# Reading a minibinder's interface with a DUF433 protein

The target is a DUF433 domain-containing protein.

Target sequence: MIIKTEQVKLVLYNTALTGYFLEKSGIGISRQAISQLRNKGEENFEKLPLETVMKVQKWIDEGNYKFSYDYENIIANLEDDIEDGNVSDKIYVLRDAFDERLGFAPILGYYVSLDDVAEGDTVQEMSVEIALREMKTFNEIF

Starting binder sequence: NPPLTPDDQLLVDLIILMEAKKVAEEAHPGYSKEQVRDKIIEAYDLIKDIPDEDESRRVAIDFVKQ

This is the structural model for those sequences.
Amino acid sequence: MIIKTEQVKLVLYNTALTGYFLEKSGIGISRQAISQLRNKGEENFEKLPLETVMKVQKWIDEGNYKFSYDYENIIANLEDDIEDGNVSDKIYVLRDAFDERLGFAPILGYYVSLDDVAEGDTVQEMSVEIALREMKTFNEIF
Amino acid sequence: NPPLTPDDQLLVDLIILMEAKKVAEEAHPGYSKEQVRDKIIEAYDLIKDIPDEDESRRVAIDFVKQ
């Protein structure tokens, strides 16, 4: 096994990949443990147990993070927010860094309010309809 | 009509690539999921700077048939 620390950090510290999604997809780390390590912050990455880092890399090597942004949970959550009346026509999307392999910056997640945006995150105001279509179309392609 | 925003242009290209994926699967029934995906990523690299939707569709479709 070769540990690619930048890939591991992308999975562990990208809050758009929810702890629920990671646990459900078989990463082998509980959502509570993911929440705790995220609360400590990425600056504490080097203090993580090797076993935790190896679980993430194994999960990636098994093809679970092939830059295929599995939007199933994000789409379901957004559709629930629409149905619940928590959003009308615009959301604030968080995009990944430009992905050189894909040739664009995929959507990582969304916020319904600017008040919820984490410090240091840059978000794009976007039509809910366009964002939902982009994620659904991406999910069908990749 | 105003010109497409970058987000609208990306969506148009992704819809073209969704069509191209179906064509790739029909043209190459022996391709793995990864082979189809890689073909689509390369097709996007060819069309991402083409502003005309009809030309982008033609280029992507012709490419994935190869």
């Amino acid at each position: 096994m070769i540990i690619k620390t930048e890939q591991v950090k992308l999975v562990l510290y990208n809050t758009a990949l929810t702890g629920y999604f990671l646990e459900k997809s078989g990463i082998g780390i509980s959502r509570q443990a993911i929440s705790q390590l995220r609360n400590k912050g990425e600056e504490n990455f080097e203090k993580l147990p090797l076993e935790t880092v190896m679980k993430v890399q194994k999960w990636i090597d098994e093809g679970n993070y092939k830059f295929s942004y599995d939007y199933e949970n994000i789409i379901a959550n957004l559709e629930d927010d629409i149905e619940d009346g928590n959003v009308s026509d615009k959301i604030y999307v968080l995009r990944d860094a430009f992905d050189e392999r894909l040739g664009f910056a995929p959507i990582l997640g969304y916020y319904v309010s600017l008040d919820d945006v984490a410090e240091g995150d840059t978000v794009q105001e976007m039509s809910v309809e366009i964002a939902l279509r982009e994620m659904k179309t991406f999910n069908e392609i990749f | 009509n105003p010109p497409l925003t970058p987000d609208d242009q990306l969506l148009v290209d992704l819809i073209i690539l969704m069509e191209a994926k179906k064509v790739a699967e029909e043209a190459h029934p022996g391709y793995s999921k990864e082979q189809v995906r890689d073909k689509i990523i390369e097709a996007y690299d060819l069309i991402k700077d083409i502003p005309d939707e009809d030309e982008s569709r033609r280029v992507a479709i012709d490419f994935v048939k190869q």

All structures and changes in binding described here are computed predictions, not laboratory measurements.

## Helix 1 and the tyrosine of helix 2

Q: What happens when the binder takes I15E in helix 1 and Y44Q in helix 2?

A: The variant ranks worse, so the start remains the working design. Ile15 grazed the target's Arg133 and Thr137, while Tyr44 lay against its Gly103 and Phe104. The model cannot place the variant reliably. Losing the aromatic ring may matter, but either substitution could be responsible.

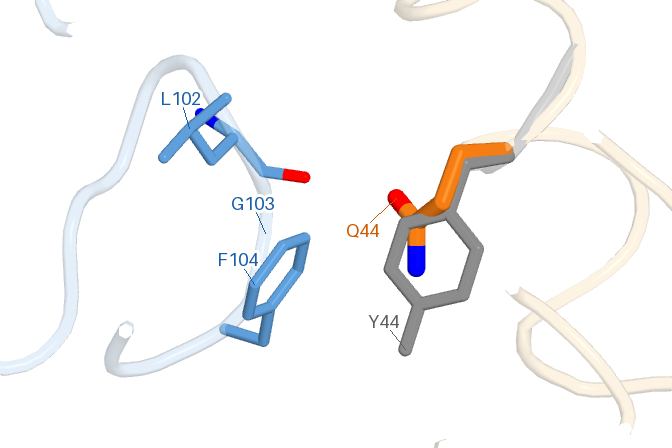
Y44Q, overlaid on the earlier pose, with the old side chain gray, the new one orange and target Leu102, Gly103 and Phe104 blue. Only one of the repeated predictions is pictured each time, with dashes for its possible hydrogen bonds; the text goes by what most predictions agree on, which may be fewer bonds.

Q: How does M18R in helix 1 fare?

A: It gives a better predicted binder and becomes the working design. Arg18 keeps methionine's contacts with the target's Thr137, Glu140 and Ile141 and adds a salt bridge to Glu140. A long stem with a positive tip seems to suit this partly greasy, partly acidic patch. Binder Arg37 also no longer sits near the like charge of target Arg101.

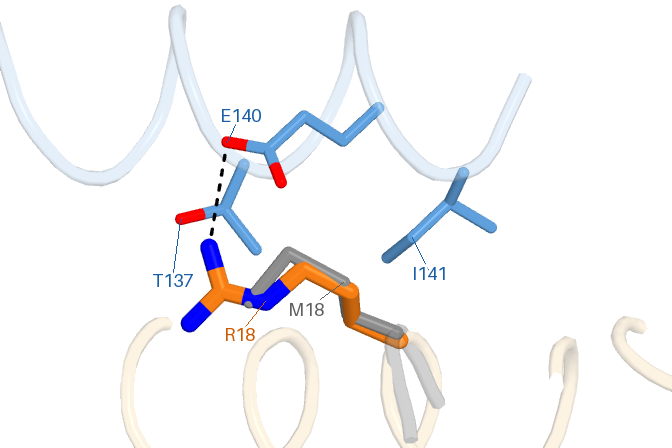
M18R beside target Thr137, Glu140 and Ile141.

Q: What does D7H do, near the start of helix 1?

A: The variant is far less likely to bind, by the model. Asp7 formed a salt bridge with target Arg95, hydrogen-bonded to Gln124 and touched Met126. The histidine ring may fit poorly here, but the pose is too uncertain to tell.

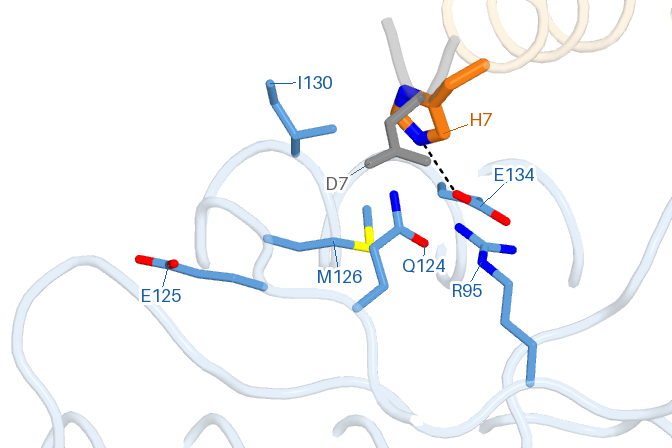
D7H among target Arg95, Gln124 and Met126.

Q: And histidine further along the helix, as R18H?

A: This is expected to reduce affinity, and Arg18 stays. His18 still touches target Glu140 and Ile141, but a hydrogen bond replaces the salt bridge and the Thr137 contact disappears. Arginine's reach and charge probably both count.

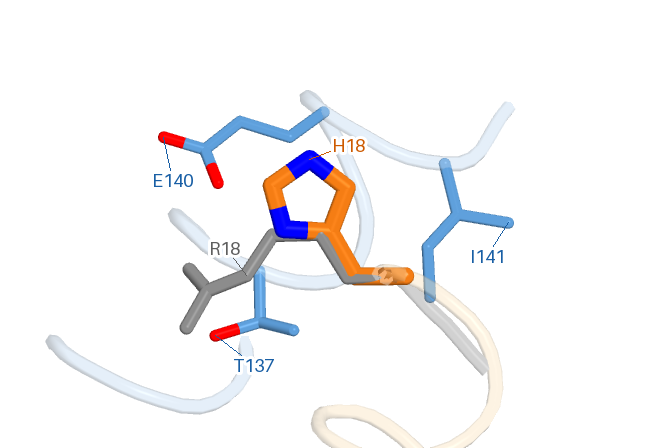
R18H with target Thr137, Glu140 and Ile141.

Q: What follows from L11Q with L14M, in the middle of helix 1?

A: The modelled interface deteriorates sharply, leaving no dependable pose. Leu11 rested on target Ile130 and Arg133, and Leu14 on Phe104, Thr137 and Ile141. Polar glutamine or flexible methionine may cover this largely nonpolar surface less well, though their effects cannot be separated.

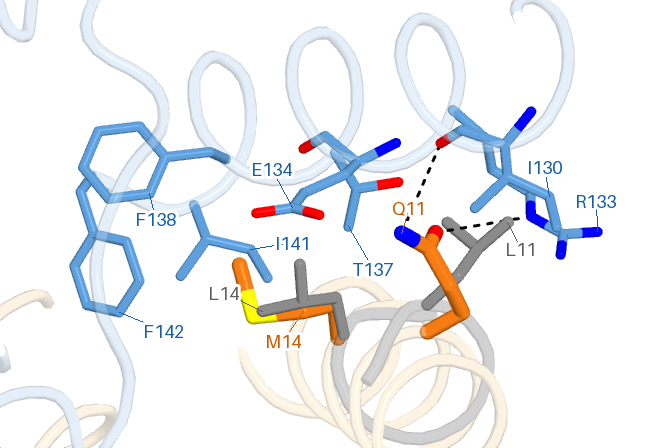
L11Q and L14M near target Ile130, Arg133, Thr137 and Ile141.

Q: What about L11Y with I15Q, a helical turn apart?

A: The pair ranks far worse. Tyrosine puts a bulky ring where Leu11 met target Ile130 and Arg133, and glutamine replaces the lightly engaged Ile15. Crowding is possible, but there is no trustworthy pose to confirm it.

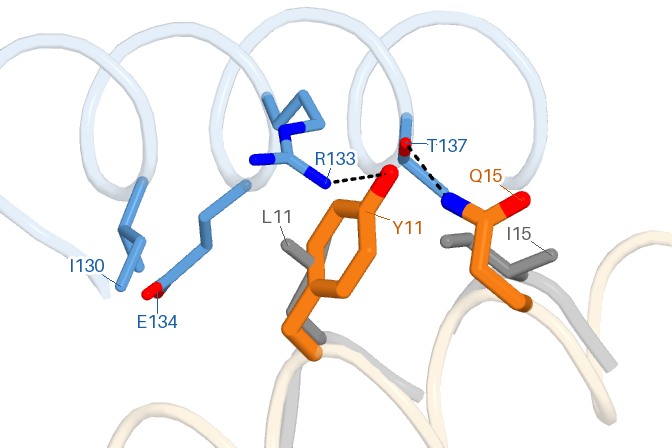
L11Y and I15Q facing target Ile130, Arg133, Glu134 and Thr137.

Q: How does the binder respond to D7P in helix 1 plus D45H in helix 2?

A: It becomes a far better predicted binder, and both substitutions enter the working design. Pro7 gives up aspartate's polar bonds but nestles against target Gln124 and Met126; its rigid ring may also suit the start of a helix. His45 hydrogen-bonds to the backbone of target Arg101, whereas Asp45 had no steady partner. The gain comes even though binder Arg37 is again close to Arg101.

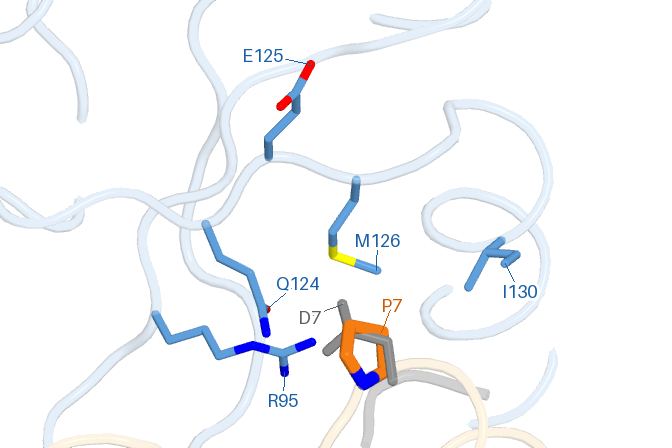
D7P beside target Arg95, Gln124 and Met126.

Q: What is the effect of L17F in helix 1?

A: By the model, binding becomes much less likely. Leu17 only brushed target Ile141, and the variant cannot be placed with confidence. So light a contact does not explain so large a drop.

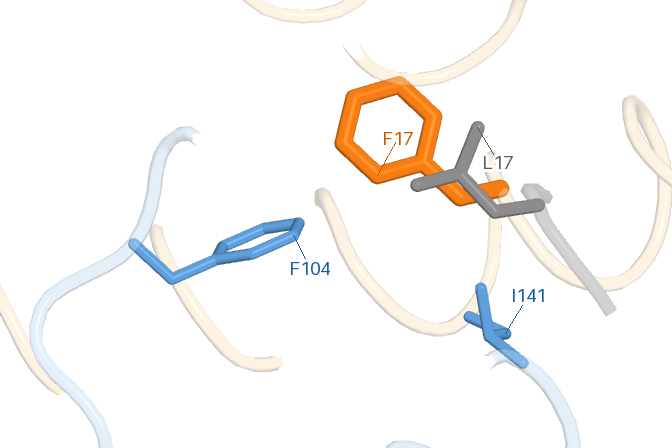
L17F near target Phe104 and Ile141.

Q: What if P7D restores the binder's aspartate while His45 stays?

A: The variant ranks worse, so Pro7 is kept. Asp7 regains the salt bridge to target Arg95 and the hydrogen bond to Gln124, and still touches Met126. This isolates a benefit from proline, whose shape or rigidity apparently outweighs those polar bonds.

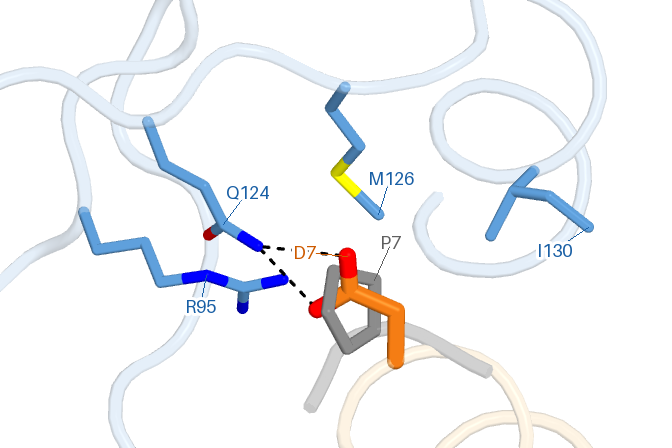
P7D with target Arg95, Gln124 and Met126.

Q: Where does L11A in helix 1 leave the design?

A: It is expected to reduce affinity greatly. Alanine makes no lasting contact where leucine reached target Ile130 and Arg133, which suggests that the position needs enough side chain to span the gap.

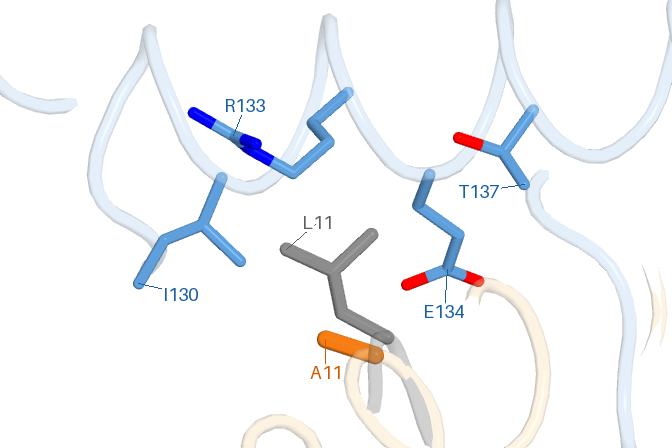
L11A opposite target Ile130 and Arg133.

Q: And L10E, one residue earlier?

A: This is a far poorer predicted binder, with no reliable pose. Leu10 lay against target Phe104 and Glu134. Glutamate would put a charge against the nonpolar ring and next to another acid, both probably unfavorable.

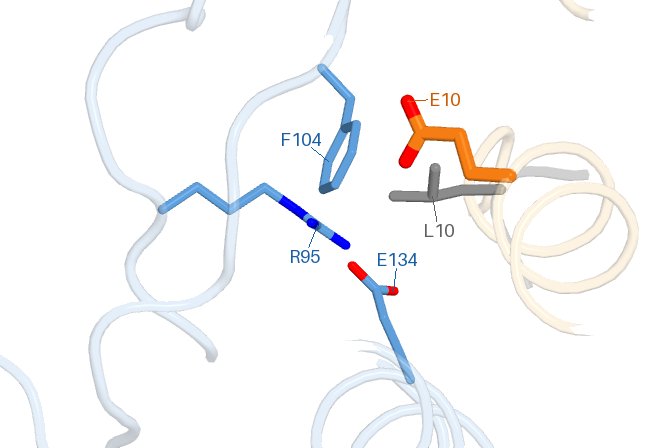
L10E near target Arg95, Phe104 and Glu134.

## Around the target's C-terminus and Arg101 loop

Q: What does K21F change, late in helix 1?

A: The ranking is about the same, and Lys21 stays. Phe21 keeps the contact with target Ile141 but loses lysine's hydrogen bonds to the Glu140 and Ile141 backbone. Binder Leu14 also loses touch with Ile141, while Arg37 gains a hydrogen bond to that residue's backbone, perhaps compensating.

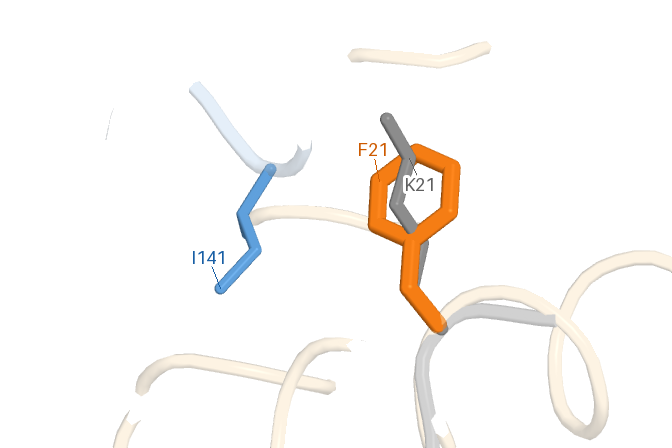
K21F beside target Ile141, with the old binder overlaid on the new pose.

Q: How does R37I in helix 2 turn out?

A: The modelled interface improves, and Ile37 joins the working design. Both side chains lean on target Phe142, but arginine also held its positive charge near target Arg101. Relief of that repulsion is the likely benefit.

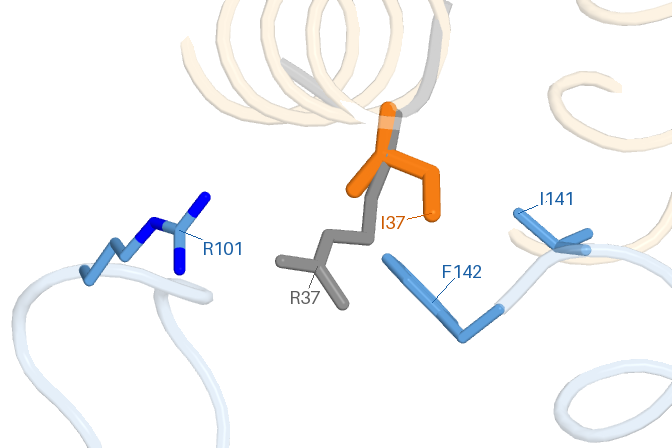
R37I with target Arg101, Ile141 and Phe142.

Q: What comes of pairing E34Q and Y44K in helix 2?

A: The result is a poorer predicted binder. Gln34 skims target Glu62, Gly63 and Arg101, where Glu34 had no stable contact. Lys44 only grazes target Leu102, Gly103 and Phe104. Losing tyrosine's broad contact with this loop is a plausible cause, though it is not tested alone.

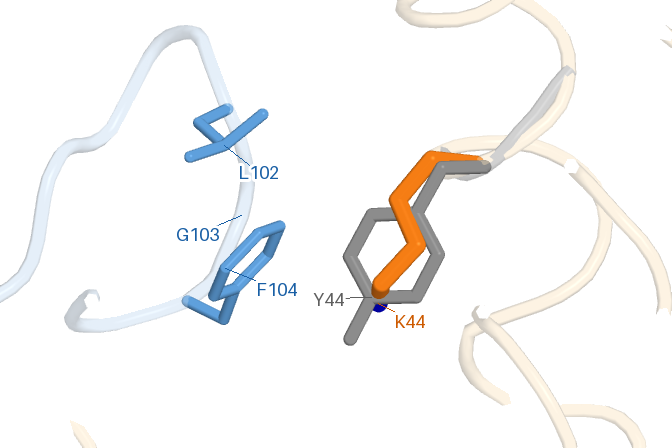
Y44K by target Leu102, Gly103 and Phe104, with the old binder overlaid on the new pose.

Q: What happens with I41W, also in helix 2?

A: It ranks far worse. Ile41 fitted against target Arg101, Leu102 and Phe142; tryptophan trades Arg101 for Phe104, and binder Asp38 loses its salt bridge to Arg101. Binder Leu14 and Ile40 gain contacts with target Glu134 and Phe142, respectively, but the large ring seems to disturb the fit at the loop.

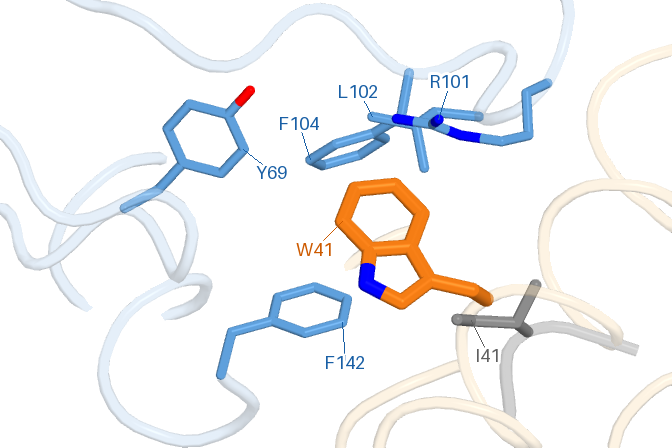
I41W among target Arg101, Leu102, Phe104 and Phe142.

## The target's last helix and its tip

Q: How do D8E in helix 1 and I37D in helix 2 fare together?

A: Predicted binding is essentially unchanged, and neither is kept. Glu8 loses a faint contact with target Ile130, while Asp37 still meets Phe142. Binder Lys33 gains a hydrogen bond to the Phe142 backbone, and Ile40 also reaches that residue. Avoiding a positive charge at binder position 37 may therefore matter more than being hydrophobic.

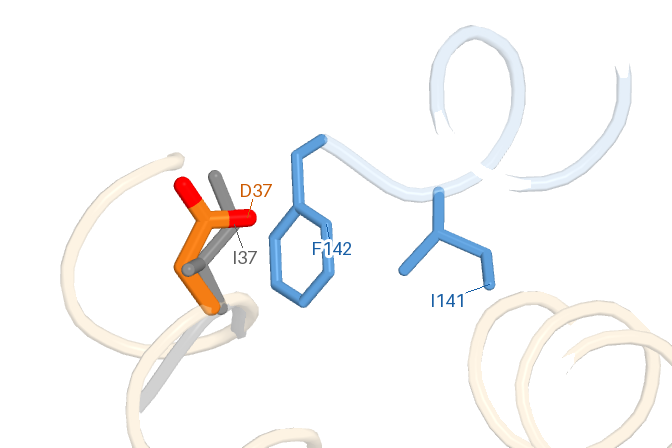
I37D beside target Ile141 and Phe142.

Q: What does L11D do in helix 1?

A: The modelled interface deteriorates, so Leu11 stays. Asp11 still touches target Ile130 and forms a salt bridge with Arg133, and binder Tyr44 gains contact with target Leu102. The new charge pair apparently cannot replace leucine's nonpolar surface.

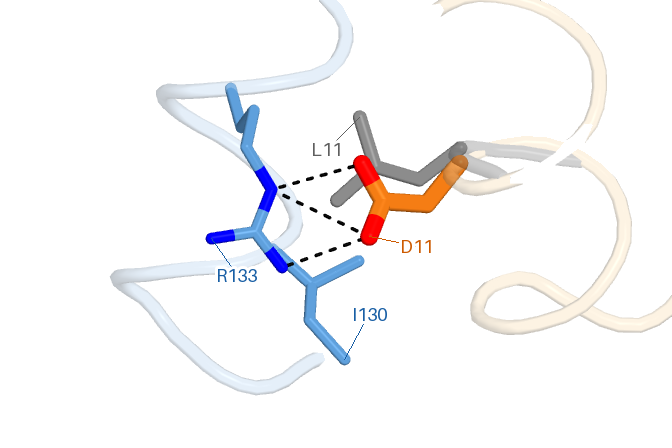
L11D by target Ile130 and Arg133, with the old binder overlaid on the new pose.

## The whole interface

The best design carries D7P, M18R, R37I and D45H. It ranks far better than the start, and its interface is confidently predicted.

Final binder sequence: NPPLTPPDQLLVDLIILREAKKVAEEAHPGYSKEQVIDKIIEAYHLIKDIPDEDESRRVAIDFVKQ

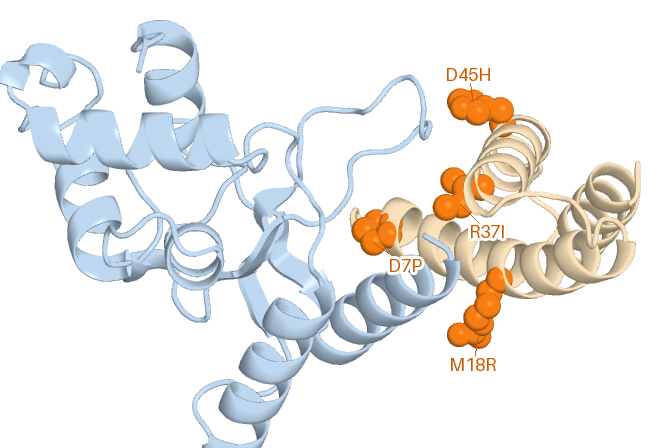
The final complex, with the target pale blue, the binder pale orange and side chains that differ from the start as orange spheres.

On binder helix 1, the predictions favor leucines at 10, 11 and 14, covering target Phe104 and the helix from Ile130 to Ile141. They prefer proline at 7, against target Met126, and a long, positive arginine at 18, paired with target Glu140. Position 21 accepts lysine or phenylalanine.

On helix 2, they favor Ile41 and probably aromatic Tyr44 against the target loop from Arg101 to Phe104. Binder Asp38 and His45 supply polar bonds to Arg101, though their individual worth is untested.

The predictions argue against arginine at binder position 37, acids at 10 or 11, alanine at 11, histidine at 7 or 18, and large rings at 17 or 41. A new salt bridge looks most useful when it preserves the nonpolar contact already there.